The target is a resolvase protein from the Terrabacteria group.

Target sequence: MKFIKDKDIKLAFVTLVNKLIFGKDSILTPLLKSLNSVDSKEEVEKINKIEEGLEKLKERKEVLSKLITSGVLDASIYAKESSEISSEESYLLREKERSKKAILGNDEEIRELEKLIGILGKSEIIDHFEDDLLEEIIDHIQVVNRETLDFHLKCGLVLREEVKEDV

Starting minibinder: MDLREFIIKMLSKMVRRSIAAAGANGDDSPLSDEKVARAYREGLRKVRAFLDEHGALFFSEAEIDEIMDEIERKARRQ

Folding the sequences together gives this model.
């Protein structure tokens, strides 16, 4: 009887994610950058400005979090500023997607690669399984045999992991 | 699935994007066969530069040559 335990699948996924986090900057990030560098000059400049705005919003979030944690900032002001940041962030993300679609159409694999890199860039090495992370990056899991799984990522990458038995 | 097939698929998109970008510039002239050929060559040059700079950690020189050949074949079938 061929069984692969849920525990073993979860451990294989954690291993896969940590390999992706480790290797992200060596090939995936340069690949995405190269794919985006062939966009039209006007749309590239627009996307670059949007990325600058998103980075400034990230910096504002960090400052607000520090001020509220230290007790310097009033809670009502924090709530107002956080709401404004979230609204502007949503707007900029929507504009970024519109610009990419206008140039290249809706290339789902490139969009999923960008999403994957964004998720990996926020992550440190993980030591436990996360359901929402699996749902964000994995399309499906294929059981190759009782010792081997193929993880089919939404971006089109397929990674093979061995299932280790308990000792 | 190996990284090779993924890289071929994504870099083939880069060549297609290079051609599309040539047509999306605000140039008033019609897109000529010469413009398409130049965009194709520039796309392939960028693909080779990517593989030379980032692919050497994962692929031998012979494998990089094979990857380039496959990308060129895919681009010609467009």
């Amino acid at each position: 009887m061929k069984f692969i335990k849920d525990k073993d699948i979860k451990l294989a996924f954690v291993t896969l994610v940590n390999k992706l986090i480790f290797g992200k900057d060596s090939i995936l990030t340069p690949l995405l950058k190269s794919l985006n560098s062939v966009d039209s000059k006007e749309e590239v400049e627009k996307i670059n400005k949007i990325e600058e705005g998103l980075e400034k919003l990230k910096e504002r979030k960090e400052v607000l979090s520090k001020l509220i944690t230290s007790g310097v900032l009033d809670a009502s002001i924090y709530a107002k500023e956080s709401s404004e940041i979230s609204s502007e962030e949503s707007y900029l993300l929507r504009e970024k997607e519109r610009s990419k679609k206008a140039i290249l159409g809706n290339d789902e694999e490139i969009r999923e690669l960008e999403k994957l890199i964004g998720i990996l860039g926020k992550s440190e090495i993980i030591d436990h399984f996360e359901d929402d992370l699996l749902e964000e990056i994995i399309d499906h899991i294929q059981v190759v045999n009782r010792e081997t799984l193929d993880f089919h990522l939404k971006c089109g990458l397929v990674l093979r992991e061995e299932v280790k038995e308990d000792v | 699935m190996d990284l090779r097939e993924f890289i071929i698929k994504m870099l083939s998109k880069m060549v297609r994007r290079s051609i599309a970008a040539a047509g999306a510039n605000g140039d008033d002239s019609p897109l000529s066969d010469e413009k398409v050929a130049r965009a194709y060559r520039e796309g392939l040059r960028k693909v080779r530069a990517f593989l030379d700079e980032h692919g050497a950690l994962f692929f031998s020189e012979a494998e990089i040559d094979e990857i380039m050949d496959e990308i060129e074949r895919k681009a010609r079938r467009q």

Every structure and effect described here was computed, with each outcome reflecting how the interface was judged in a predicted model, and none was measured.

The first design swapped A to L at position 24, a loop site with no lasting target contact, and H to Y at position 54, which lay against target P30 from the binder's second helix. The pair was predicted to strengthen binding and became the parent. L24 reached target A102, Y54 stayed on P30, and binder R17 and N25 gained hydrogen bonds to the target. Extra nonpolar contact may have helped, though neither swap could be credited alone.

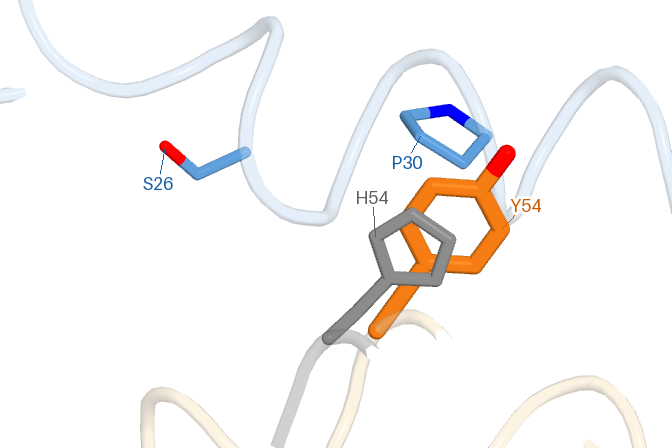
H to Y at position 54 near target S26 and P30, with the old side chain gray, the new one orange and target residues blue. In every panel, a dashed line is a polar contact in that particular model; the description keeps to bonds found in a majority of the models.

Four swaps in the first helix followed: F to W at position 6, K to R at 9, M to K at 14 and A to I at 21. On the target, F6 had sat among L31, L113 and C155 to L157, K9 had paired with E109, M14 had touched S34, and A21 had grazed S40. This set was expected to help and was carried forward. W6 added target L28 and a hydrogen bond to the C155 backbone, while R9 kept its salt bridge and bonded to the G156 backbone. K14 hydrogen-bonded to target S34 and S37 and paired with D39, and I21 met E43 and I103. Fuller packing and better-matched polar groups probably outweighed a few lost contacts, including those of binder L24 and N25.

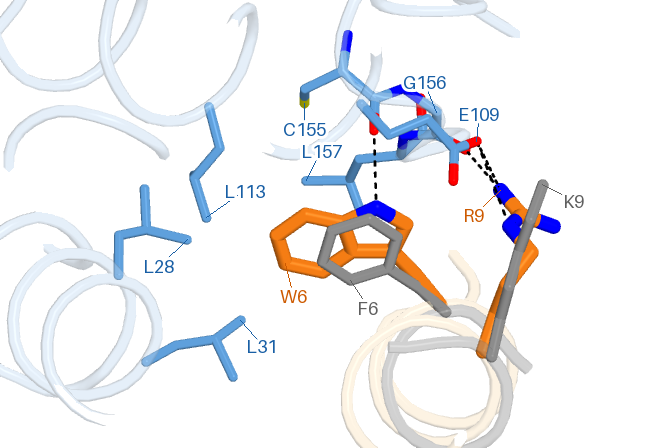
F to W at position 6 and K to R at 9, with target L28, L31, E109, L113 and C155 to L157.

Next came M to S at position 1, F to Y at 50 and Y to M at 54. The old residues had rested on target L159, on P30, L31 and S34, and on P30, respectively. Predicted binding weakened sharply. Y50 kept the same neighbors, but S1 and M54 only brushed the target. Losing the ring over the proline, or bringing a hydroxyl into a largely nonpolar patch, may have been costly.

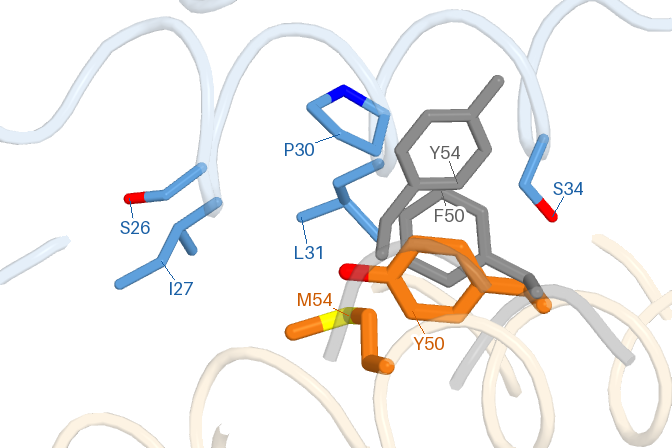
F to Y at position 50 and Y to M at 54, with target S26, I27, P30, L31 and S34.

Another design took W to F at position 6, K to F at 14, I to V at 21 and K to E at 46. W6 had filled the target's hydrophobic pocket, I21 had touched E43 and I103, and both lysines had paired with target D39. The combination was expected to hurt. F6 lost target L28 and the backbone hydrogen bond, V21 made only a glancing contact, and F14 packed without polar bonds. With E46 disengaged, D39 had lost both lysine partners, a likely part of the cost.

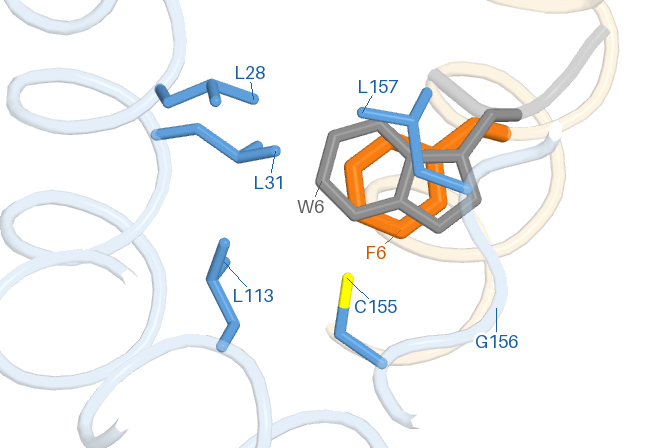
W to F at position 6, with target L28, L31, L113 and C155 to L157.

R to E at position 17 was combined with N to R at 25 and F to E at 50. R17 had lightly touched target L35, I103 to G105 and I110, N25 had skimmed target E42 and K46, and F50 had covered P30, L31 and S34. Binding was predicted to be far weaker, and the binder could not be placed reliably. Putting carboxylates against nonpolar surface, beside an already acidic region, was a plausible cause.

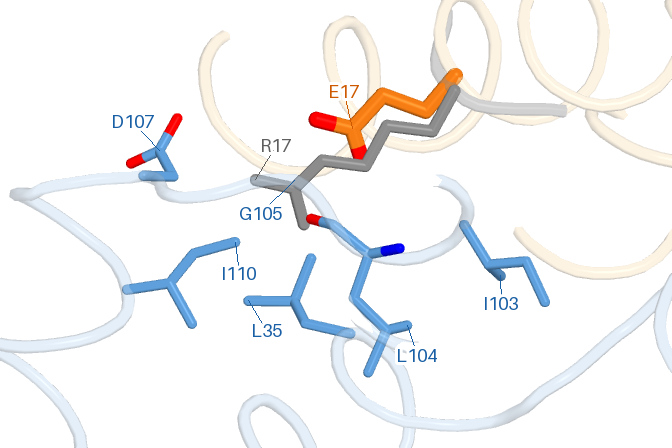
R to E at position 17, overlaid on the parent's pose, with target L35, I103 to G105, D107 and I110.

Two leucines were then tried, I to L at position 21, which had contacted target E43 and I103, and F to L at 50, over P30, L31 and S34. They were expected to hurt badly. L21 kept the same partners, L50 lost target S34, and binder W6 and K13 each shed some packing. These modest changes did not fully explain the drop, although leucine may have been a poor substitute for a broad, flat ring.

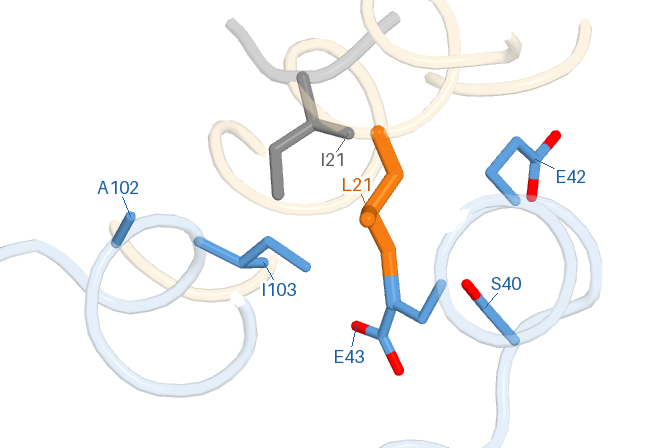
I to L at position 21, with target S40, E42, E43, A102 and I103.

The next swaps were R to K at position 9, R to M at 17, S to E at 18 and Y to I at 54. R9 had bonded to target E109 and G156, R17 and S18 had lain loosely near L35 and D39, and Y54 had covered P30. A large loss of binding was predicted. K9 kept the salt bridge but missed the backbone bond, M17 and E18 hardly engaged, and I54 touched target I27 and P30. The shift toward negative charge probably suited this acidic surface poorly.

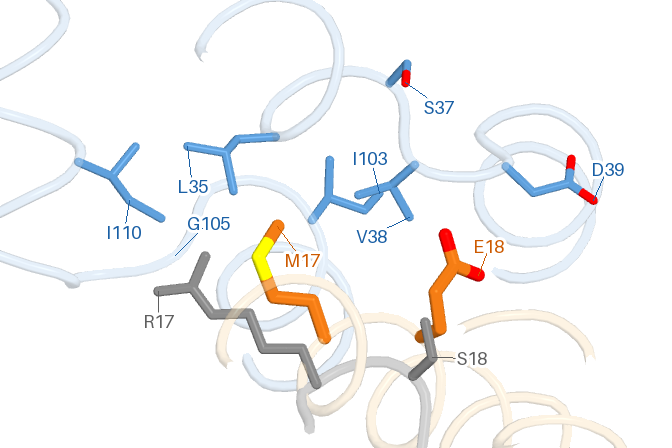
R to M at position 17 and S to E at 18, with target L35, S37 to D39, I103, G105 and I110.

K to R at position 13 went in with K to E at 14. K13 had bridged target D107 and E109 while lying on I110, and K14 had held S34, S37 and D39. This pair was predicted to weaken binding greatly. The binder shifted, R13 traded target D107 for the G105 and N106 backbone, and binder M10 and I21 lost packing. E14 sat close to target D39, suggesting repulsion where there had been a salt bridge.

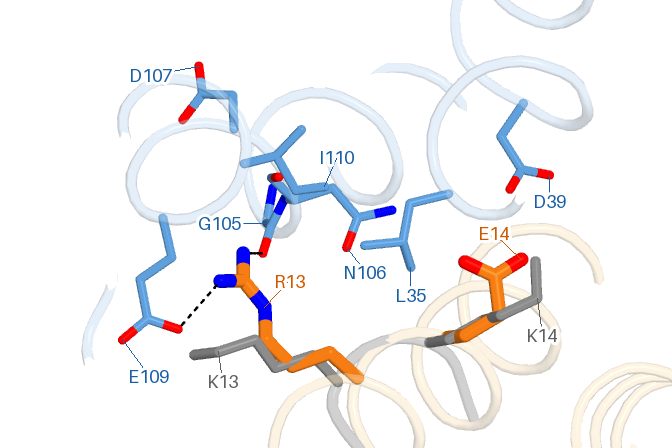
K to R at position 13 and K to E at 14, with target L35, D39, G105 to D107, E109 and I110.

In another design, K to H at position 14 replaced the same partner of target D39, and L to S at 57 replaced a loop residue grazing S26. The expected harm was again large. H14 still hydrogen-bonded to target S34 but lost S37 and the salt bridge, and S57 had no persistent contact. A shorter, mostly neutral histidine probably could not do the lysine's job.

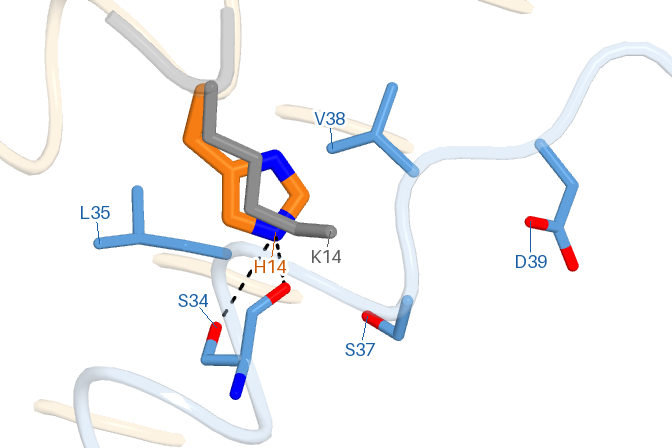
K to H at position 14, with target S34, L35 and S37 to D39.

R to K at position 9 and F to Y at 50 returned, now with K to F at 35. On the target, R9 had held E109 and G156, F50 had covered P30, L31 and S34, and K35 had brushed E42. Predicted binding fell steeply. F35 packed against target E42 and Y50 bonded to the I27 backbone, but K9 again missed G156. The new contacts apparently did not compensate, though the swap responsible remained unclear.

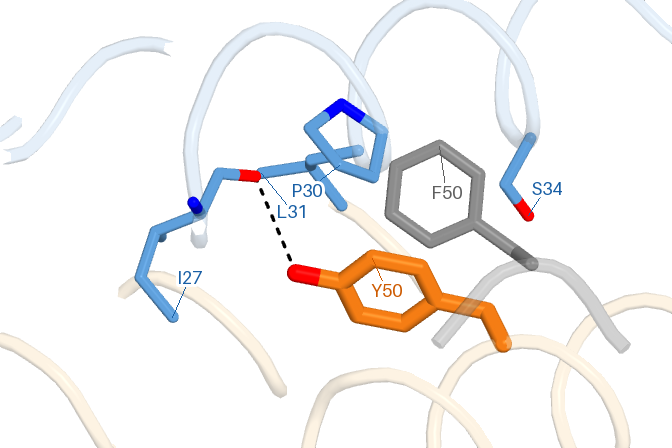
F to Y at position 50, with target I27, P30, L31 and S34.

Then came D to G at position 2, S to M at 18 and N to S at 25. D2 had made a backbone-to-backbone hydrogen bond with target V158, while S18 and N25 had been marginal neighbors of D39 and of E42 and K46. These swaps were predicted to strengthen binding, and the design became the parent. G2 kept the backbone bond, and neither M18 nor S25 held onto the target. The contacts did not explain the gain, although removing a negative charge or freeing the N-terminus might have contributed.

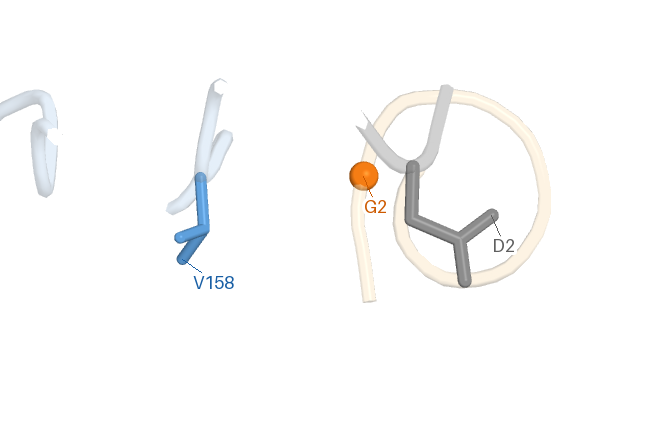
D to G at position 2, with target V158.

Three conservative swaps followed in the first helix: I to L at position 7, which had skimmed target I27 and L31, and V to A at 15 and R to K at 16, both without regular target contact. Together they were expected to hurt. L7 actually packed more closely on I27 and L31, so the contacts offered no clear reason; the smaller A15 might have loosened the binder's own fold.

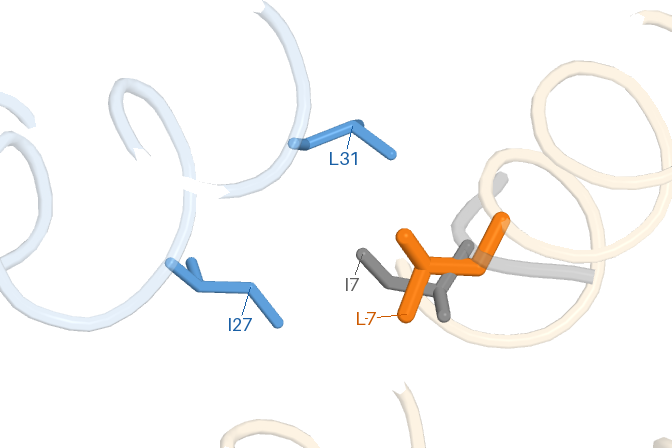
I to L at position 7, with target I27 and L31.

R to K at position 16 was also paired with R to M at 4, neither arginine having engaged the target. Predicted binding was essentially unchanged, and the parent was kept. Both new side chains stayed clear of the interface, which suggested that the preceding loss came from position 7 or 15.

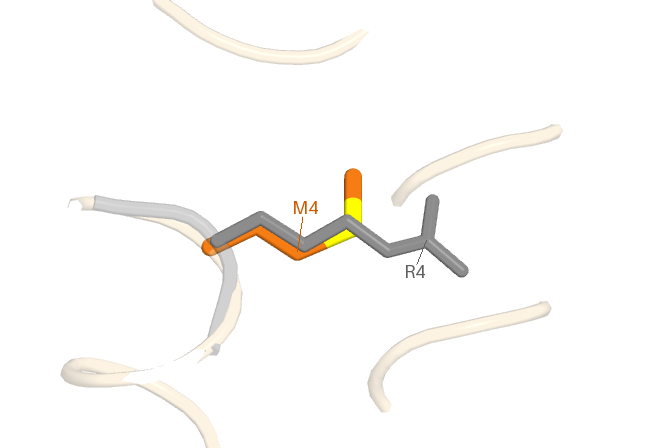
R to M at position 4, with no target residue near enough to draw.

A further design made R to Y at position 9, A to S at 22, L to Y at 24 and K to E at 35. R9 had bound target E109 and G156, A22 had been free of the target, L24 had rested on E43, and K35 had lain near E42. It was expected to hurt considerably. Y9 hydrogen-bonded to target E109 without the charge pairing or the G156 bond, and S22, Y24 and E35 found no stable partners. Giving up positive charge near the target's glutamates was one likely cause.

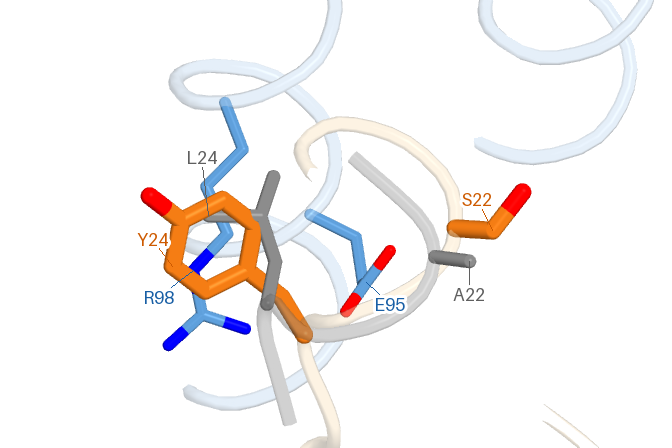
L to Y at position 24 and A to S at 22, with the old binder overlaid on the new pose and target E95 and R98 drawn.

The first helix was also altered by L to V at position 3, I to K at 7, R to M at 9 and M to V at 10. L3 had grazed target L157, I7 had bordered I27 and L31, R9 had held E109 and G156, and M10 had packed on L35, E109 and I110. Much weaker binding was predicted, with no trustworthy placement of the binder. A charge beside nonpolar residues, a shortened side chain at 10 and the missing arginine could all have contributed.

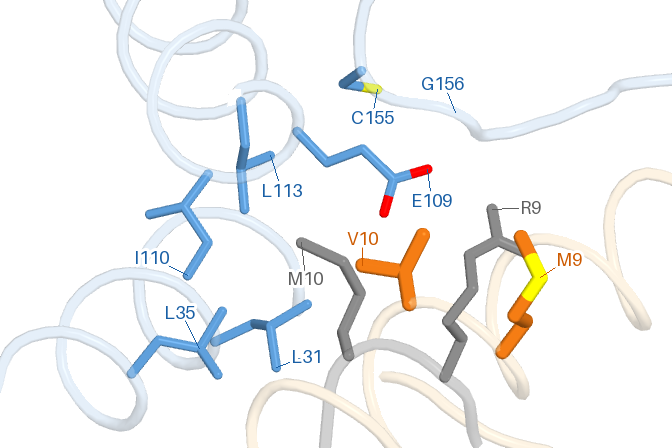
M to V at position 10 and R to M at 9, overlaid on the parent's pose, with target L31, L35, E109, I110, L113, C155 and G156.

The best design overall was the one that added G2, M18 and S25 to the earlier L24, Y54, W6, R9, K14 and I21. Its interface was modelled confidently, and it was predicted to bind far more strongly than the starting design.

Best design: MGLREWIIRMLSKKVRRMIAIAGLSGDDSPLSDEKVARAYREGLRKVRAFLDEYGALFFSEAEIDEIMDEIERKARRQ

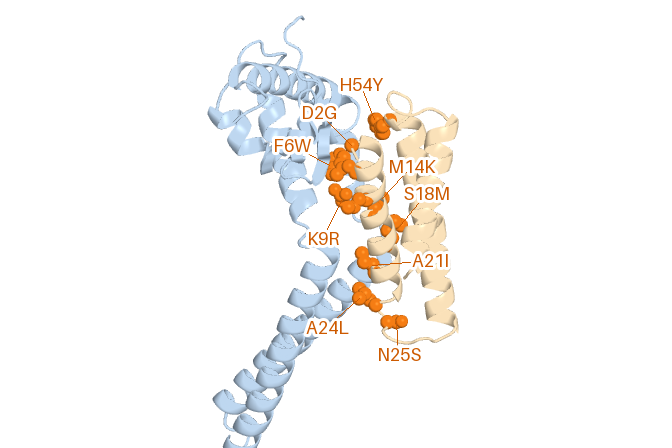
The whole final complex, with the target pale blue, the binder pale orange and side chains changed from the start as orange spheres.

Although no swap was tested alone, the predictions favored a nonpolar center flanked by positive charge. The center used W6 in the target pocket formed by L28, L31, L113 and C155 to L157, with M10 and L11 over target L35 and L31, and the rings of F50, Y54 and F58 over the target's I27 to S34 stretch. Around it, binder R9 and K13 met target E109 and D107, K14 and K46 met D39, R17 bonded to target backbone, and I21 and L24 rested on E43. Position 2 held target V158 through backbone alone. The predictions disfavored adding acidic residues on this face, shrinking the packed side chains, and replacing R9, K14 or F50, even with close chemical relatives.